User: A methionine sits amid a run of hydrophobic side chains on one helix of my target, a Crp/Fnr family transcriptional regulator from Gammaproteobacteria. How does this 94-residue minibinder meet it?

Target: MDAFDQLRKIFSALSGDDRNALLRYATFLHHDGDGVKSGEVVEAAAKENPQGLLRPKNERVVMAIRRLSETYPMLNHDKLLKQSADLMSAHLVSGREAAEVIDELEEIFQSHYQIYIDE

Starting binder: NEEEEEEIEELKKEVRKLKDEIDFLENAIIELKKMKKELEKKIKKYKKEGGEEAKEKIKKAKKRYKIASEDIKEVKEEIKDVKKELKEVEELLN

Here is the predicted structure of the unmutated complex.
Amino acid sequence: MDAFDQLRKIFSALSGDDRNALLRYATFLHHDGDGVKSGEVVEAAAKENPQGLLRPKNERVVMAIRRLSETYPMLNHDKLLKQSADLMSAHLVSGREAAEVIDELEEIFQSHYQIYIDE
Amino acid sequence: NEEEEEEIEELKKEVRKLKDEIDFLENAIIELKKMKKELEKKIKKYKKEGGEEAKEKIKKAKKRYKIASEDIKEVKEEIKDVKKELKEVEELLN
Repeated sequence: MDAFDQLRKIFSALSGDDRNALLRYATFLHHDGDGVKSGEVVEAAAKENPQGLLRPKNERVVMAIRRLSETYPMLNHDKLLKQSADLMSAHLVSGREAAEVIDELEEIFQSHYQIYIDE
Repeated sequence: NEEEEEEIEELKKEVRKLKDEIDFLENAIIELKKMKKELEKKIKKYKKEGGEEAKEKIKKAKKRYKIASEDIKEVKEEIKDVKKELKEVEELLN
């Protein structure tokens, strides 16, 4: 299978947002390729970036946990599950507001991502 | 060739990510089921206490139990979608 067929298959499987991100990156490479010296090497060991998933309005807590798990696929899910479950329980069992709980979930995931970056 | 080997490694990486997502979502369902059991215990406790204050607590707990059930259904649909994607990626490796 040639490279174009591979790219087409990948592109077909991506979400609309991910397709747009890929196109922006491809456009960047196309326009910058003329000015970049071939000897410059970007380190392949660069840390993985979060996915650019947007927080919906009036999001349910369980869907926020799904979205954050997708946003940070590089993080250790065991630690995040325990903290996420505590916050889900604060919402469902103790009655805390969903938006407040989701704010705390985002802080927890961002904090773990900072640890991942600092490693 | 090197290009094919790199593509295979990216597909294997995607398989691992999809499997991790499924495991995370399945564990989330387990936690939601625990919360439903906790809410059931609260409802039984409130029924024994009785009175007007208990009726309001029962109403709130039943609403949250229903929300947890709906959450489980949605997570199960997410798992089906991720498993379908996993199967498609695995077929590319074969």

Advisor: Binder helix 1 lies along the hydrophobic stretch around target Met88, while helix 2 reaches target Leu92, Arg60 and Arg66. All structures and binding outcomes here are computed, and none comes from an assay.

User: Which direction does predicted binding move with F24I?

Advisor: Nowhere; it stays flat, so the starting binder remains the best design so far. In helix 1, Phe24 rests against target Ile65, Ser69, His77 and Leu81. Isoleucine retains only His77, suggesting that the ring's wider coverage is dispensable.

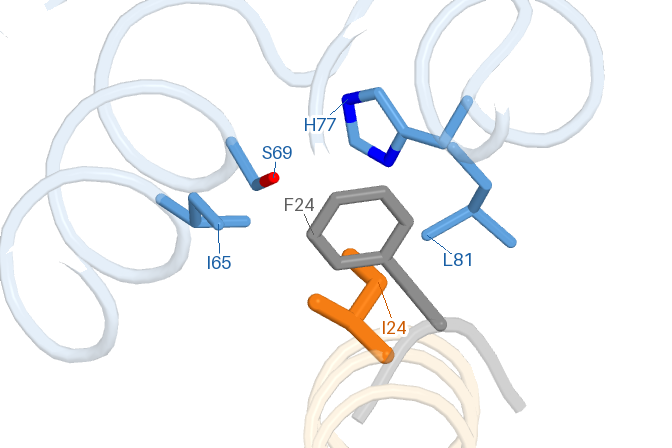
F24I beside target Ile65, Ser69, His77 and Leu81, with the old side chain gray, the new one orange and target residues blue. In every panel, a dashed line is a polar contact in that particular model; the text goes by what most predictions agree on, which may be fewer bonds.

User: How does E4S+E31P look?

Advisor: Very poor; predicted binding deteriorates sharply. Binder position 4 makes no lasting contact, and Pro31 touches target Ala85 as Glu31 does. Proline may distort helix 1, though the trial doesn't separate the substitutions.

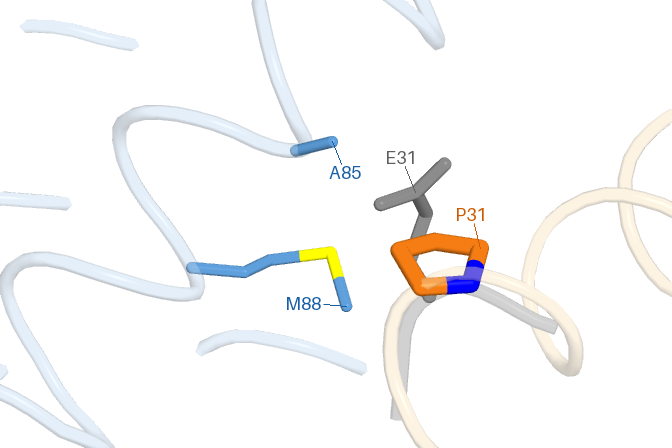
E31P near target Ala85 and Met88.

User: Is modelled binding lower or higher after E21Y+M35R?

Advisor: Much lower, with no reliable placement of the binder. In helix 1, the pair removes Glu21's salt bridge to target Arg66 and puts a charge where Met35 nestles among target Ala85, Met88, Ser89, Leu92 and Val93. Either could be responsible.

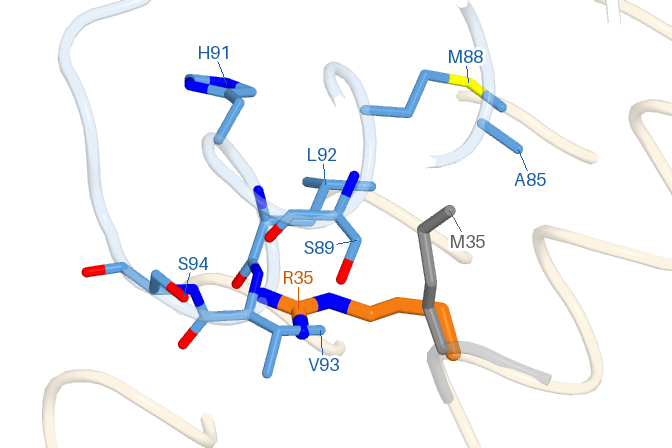
M35R overlaid near target Met88, Leu92 and Val93.

User: Is L39R expected to enhance or reduce affinity?

Advisor: It is expected to reduce it greatly, leaving the pose uncertain. Leu39 in helix 1 only grazes target Leu92 and Val93, but a long, charged side chain probably suits that hydrophobic edge badly.

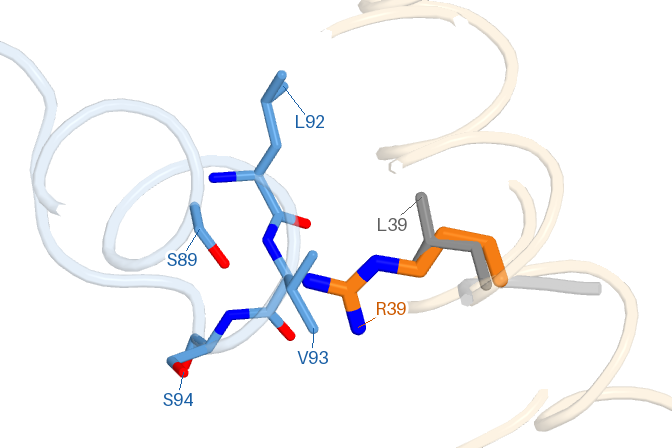
L39R overlaid near target Leu92 and Val93.

User: Which way does R64L move binding?

Advisor: Downward, in the prediction. From helix 2, both side chains lean on target Leu92, but only arginine hydrogen-bonds to the backbone of target Val93. Losing that bond is the likely cost.

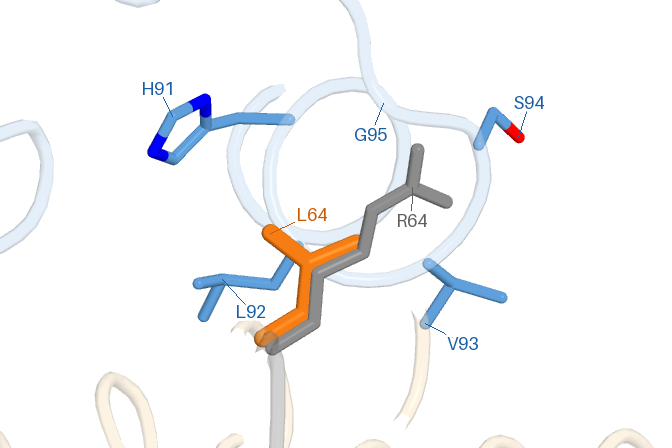
R64L beside target Leu92 and Val93.

User: How does F24M+E70S look?

Advisor: Poor; modelled binding weakens. Binder Met24 only brushes the ring's former partners, while Ser70 in helix 2 gains a hydrogen bond to target Arg60. Binder Lys17 also loses its salt bridge to target Glu48, but that happens harmlessly with F24I, so the cause is unclear.

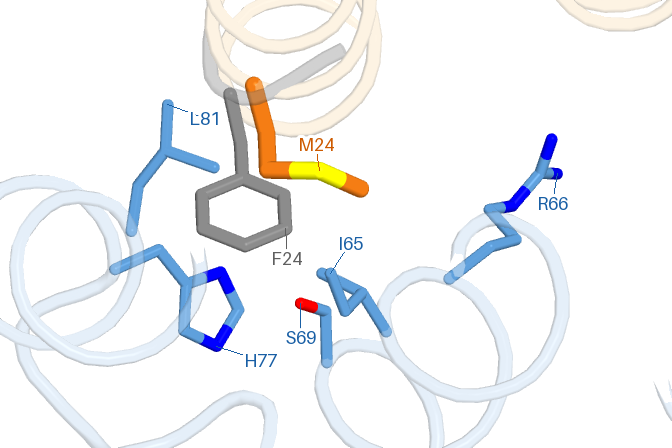
F24M near target Ile65, Ser69, His77 and Leu81.

User: Is binding lower or higher after L25A?

Advisor: Neither; the prediction is essentially the same. Alanine gives up Leu25's contact from helix 1 to target Arg66, while binder Val75 picks up target Val62. The leucine appears optional.

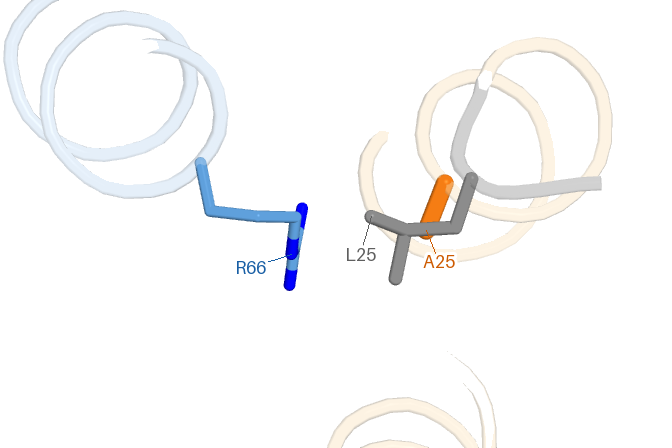
L25A beside target Arg66.

User: Should F24T+D71L enhance or reduce affinity?

Advisor: A large reduction is expected, with no dependable pose. Threonine replaces the binder's Phe24 ring, and leucine removes the salt bridge from Asp71 in helix 2 to target Arg60. Since F24I is tolerated, I suspect the lost bridge, but neither substitution is tested alone.

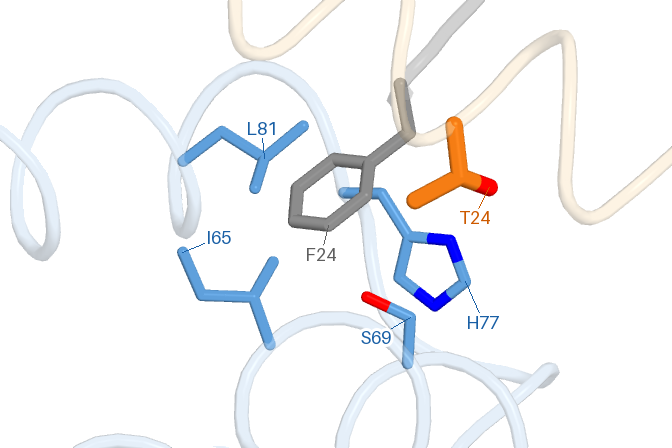
F24T near target Ile65, Ser69, His77 and Leu81.

User: Where does binding go with N27L+E31D?

Advisor: Steeply downward, by prediction. These helix 1 positions still touch target Leu81 and Ala85 respectively, while binder Glu38 loses target Val93. Aspartate favors helices less than glutamate, but the contacts don't explain so large a drop.

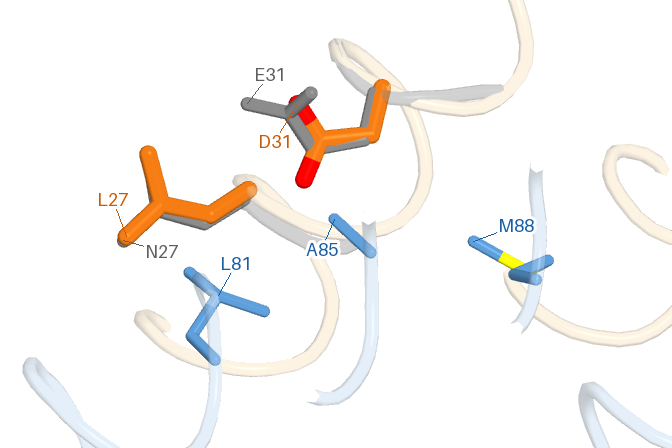
N27L+E31D beside target Leu81, Ala85 and Met88.

User: How does E7S look?

Advisor: Unremarkable, with predicted binding unchanged. Binder position 7, early in helix 1, holds no steady target contact with either side chain.

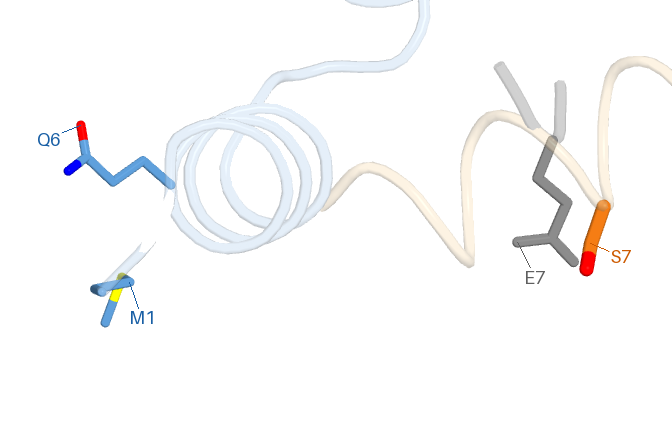
E7S with target Met1 and Gln6.

User: Is binding lower or higher after E70M?

Advisor: It is computed to be about the same. Binder Glu70 scarcely reaches target Arg60, and methionine settles against it without evident benefit.

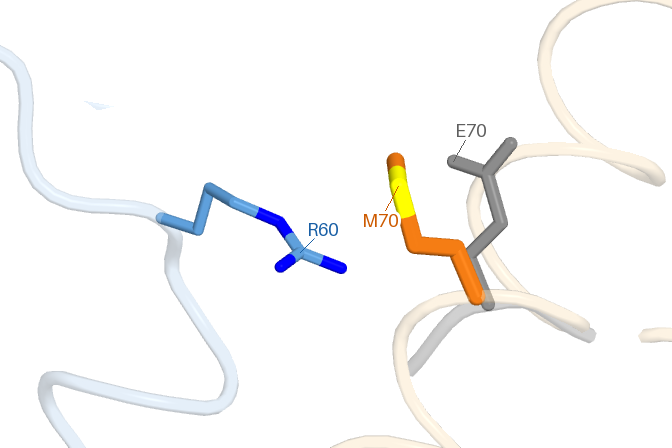
E70M beside target Arg60.

User: Is E7I expected to enhance or reduce affinity?

Advisor: It is expected to do neither. The pose shifts, but binder position 7 still finds no lasting partner.

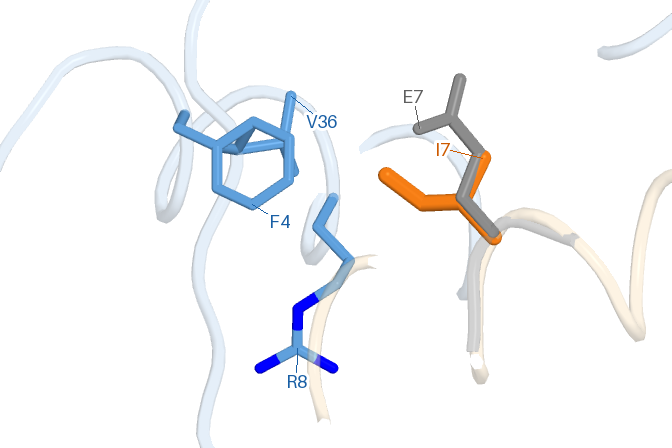
E7I with target Phe4, Arg8 and Val36.

User: Which direction does A68E take binding?

Advisor: Far downward in the model, which no longer places the binder convincingly. Ala68 in helix 2 lightly touches target Leu92, so glutamate probably forces bulk and charge into a tight hydrophobic space.

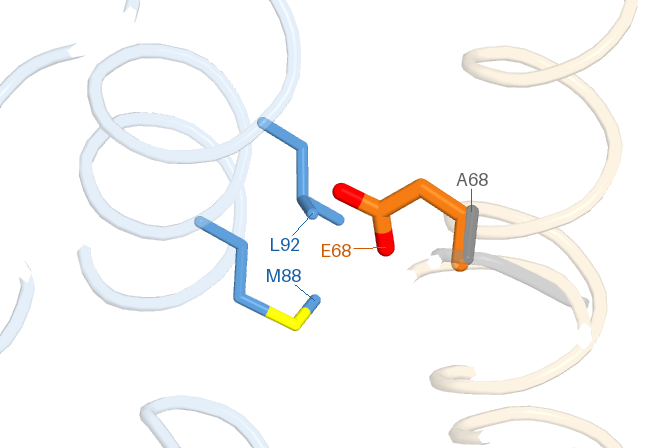
A68E overlaid near target Met88 and Leu92.

User: How does D23R+A28I look?

Advisor: Promising: predicted binding improves, and this becomes the best design so far. In helix 1, Asp23 has no stable partner, whereas Arg23 forms a salt bridge with target Asp78. Ala28 only skims target Leu81 and Met88, whereas the larger Ile28 packs against both and against target Ile65. Charge pairing and fuller hydrophobic packing could each help, even as binder Glu21 and Leu25 lose target Arg66, but their shares are unknown.

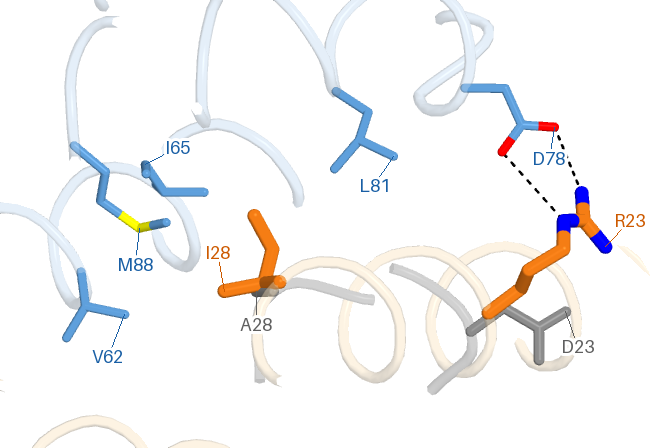
D23R+A28I among target Ile65, Asp78, Leu81 and Met88.

User: On that background, is binding lower or higher after F24N?

Advisor: Neither, in the prediction, so Phe24 stays. Asparagine trades the ring's packing for a hydrogen bond to the backbone of target His77, and binder Ile28 loses target Leu81 and Met88. The new bond may offset those losses.

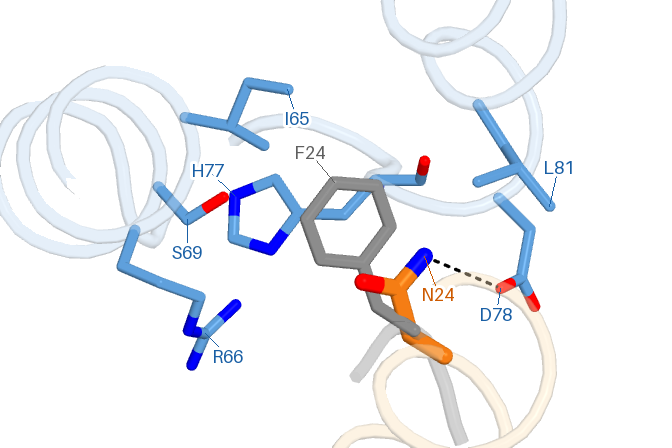
F24N near target Ile65, His77 and Leu81.

User: Is E74L expected to enhance or reduce affinity?

Advisor: It is expected to enhance it, and joins D23R+A28I in the best design so far. In helix 2, Glu74's salt bridge to target Arg60 gives way to leucine packing against Arg60 and target Met63. Binder Glu70 takes up the bridge, and binder Glu21 and Leu25 regain target Arg66. Leucine plausibly suits the methionine and the arginine's hydrocarbon stem, while nearby acids satisfy the charge.

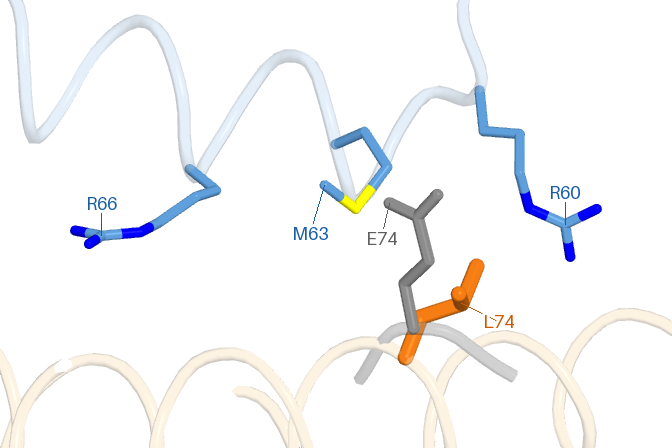
E74L beside target Arg60, Met63 and Arg66.

User: Which way does binding then move with E70K?

Advisor: It stays level in the model, so Glu70 is kept. Lysine replaces the salt bridge with packing against target Arg60, despite their like charges. That bridge seems expendable, perhaps because binder Asp71 also pairs with Arg60.

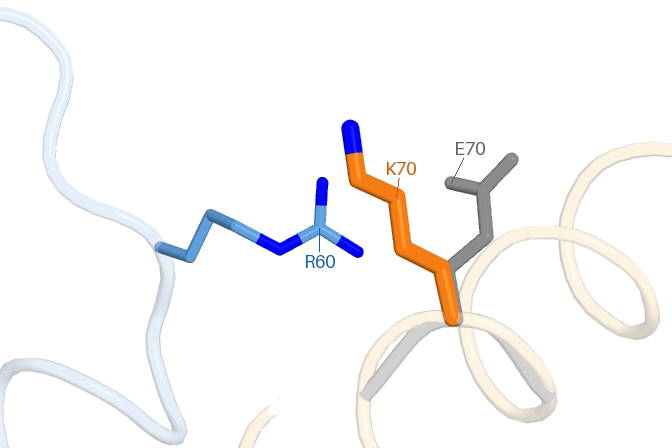
E70K beside target Arg60.

User: How does E14R+L39I look?

Advisor: Predicted binding is unchanged, and neither substitution is kept. In helix 1, position 14 stays free of steady contacts, and Ile39 grazes target Leu92 and Val93 as leucine does. Unlike arginine, it preserves the hydrophobic character there.

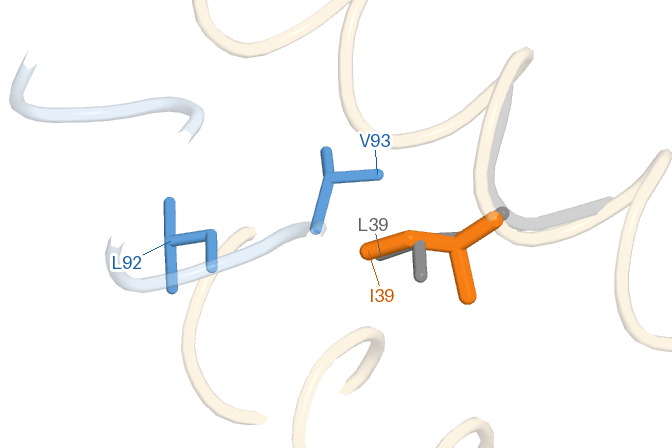
L39I beside target Leu92 and Val93.

User: Is binding lower or higher after K13R+K84A?

Advisor: Essentially the same, as modelled. Binder positions 13 and 84, on helices 1 and 2, have no lasting target contact before or after.

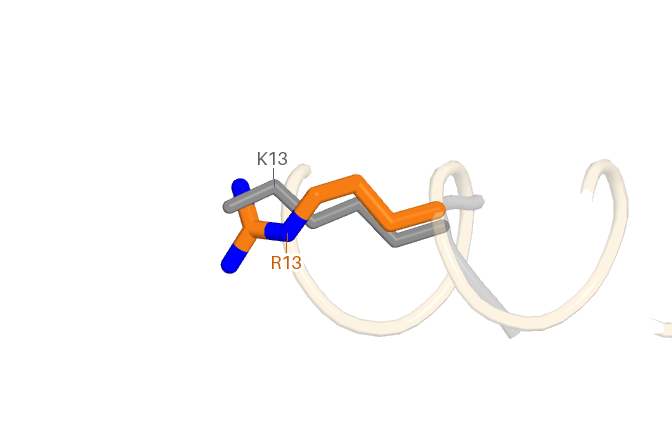
K13R, with no target residue close enough to draw.

User: Which design comes out best, and what does this target want?

Advisor: The best carries D23R+A28I+E74L. It is predicted to bind far better than the start, with a confidently modelled interface.

Final binder: NEEEEEEIEELKKEVRKLKDEIRFLENIIIELKKMKKELEKKIKKYKKEGGEEAKEKIKKAKKRYKIASEDIKLVKEEIKDVKKELKEVEELLN

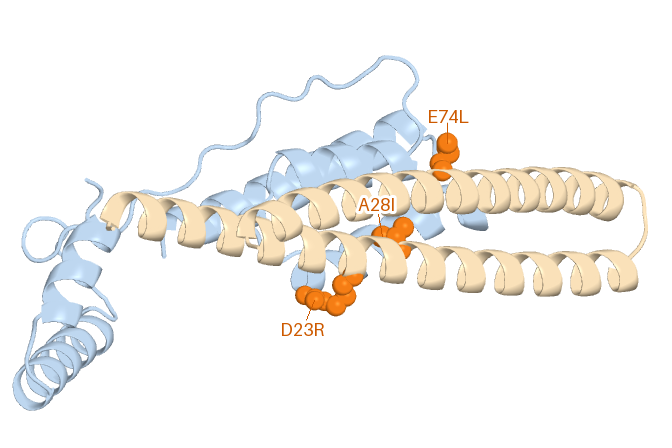
The final complex, with the target pale blue, the binder pale orange and side chains that differ from the start as orange spheres.

The predictions favor hydrophobic coverage of target Leu81, Met88, Leu92 and Val93, supplied by binder Ile28, Leu32, Met35 and Ile67, plus Leu74 against target Met63 and Arg60. Polar partners surround this packing: binder Arg23 for target Asp78, Asp71 for target Arg60, Glu21 and Glu78 for target Arg66, and Arg64 for the backbone of target Val93. Ile28 and Arg23 are supported only as a pair, and several of the other positions are never varied alone.

Binder positions 24, 25 and 70 tolerate the single substitutions tried, and position 7 appears indifferent. The predictions argue against arginine at 39 or glutamate at 68, both beside target Leu92, and against giving up Arg64's hydrogen bond. Proline or aspartate at 31, arginine at 35, and loss of the acids at 21 or 71 also warrant caution, though that evidence comes only from paired substitutions.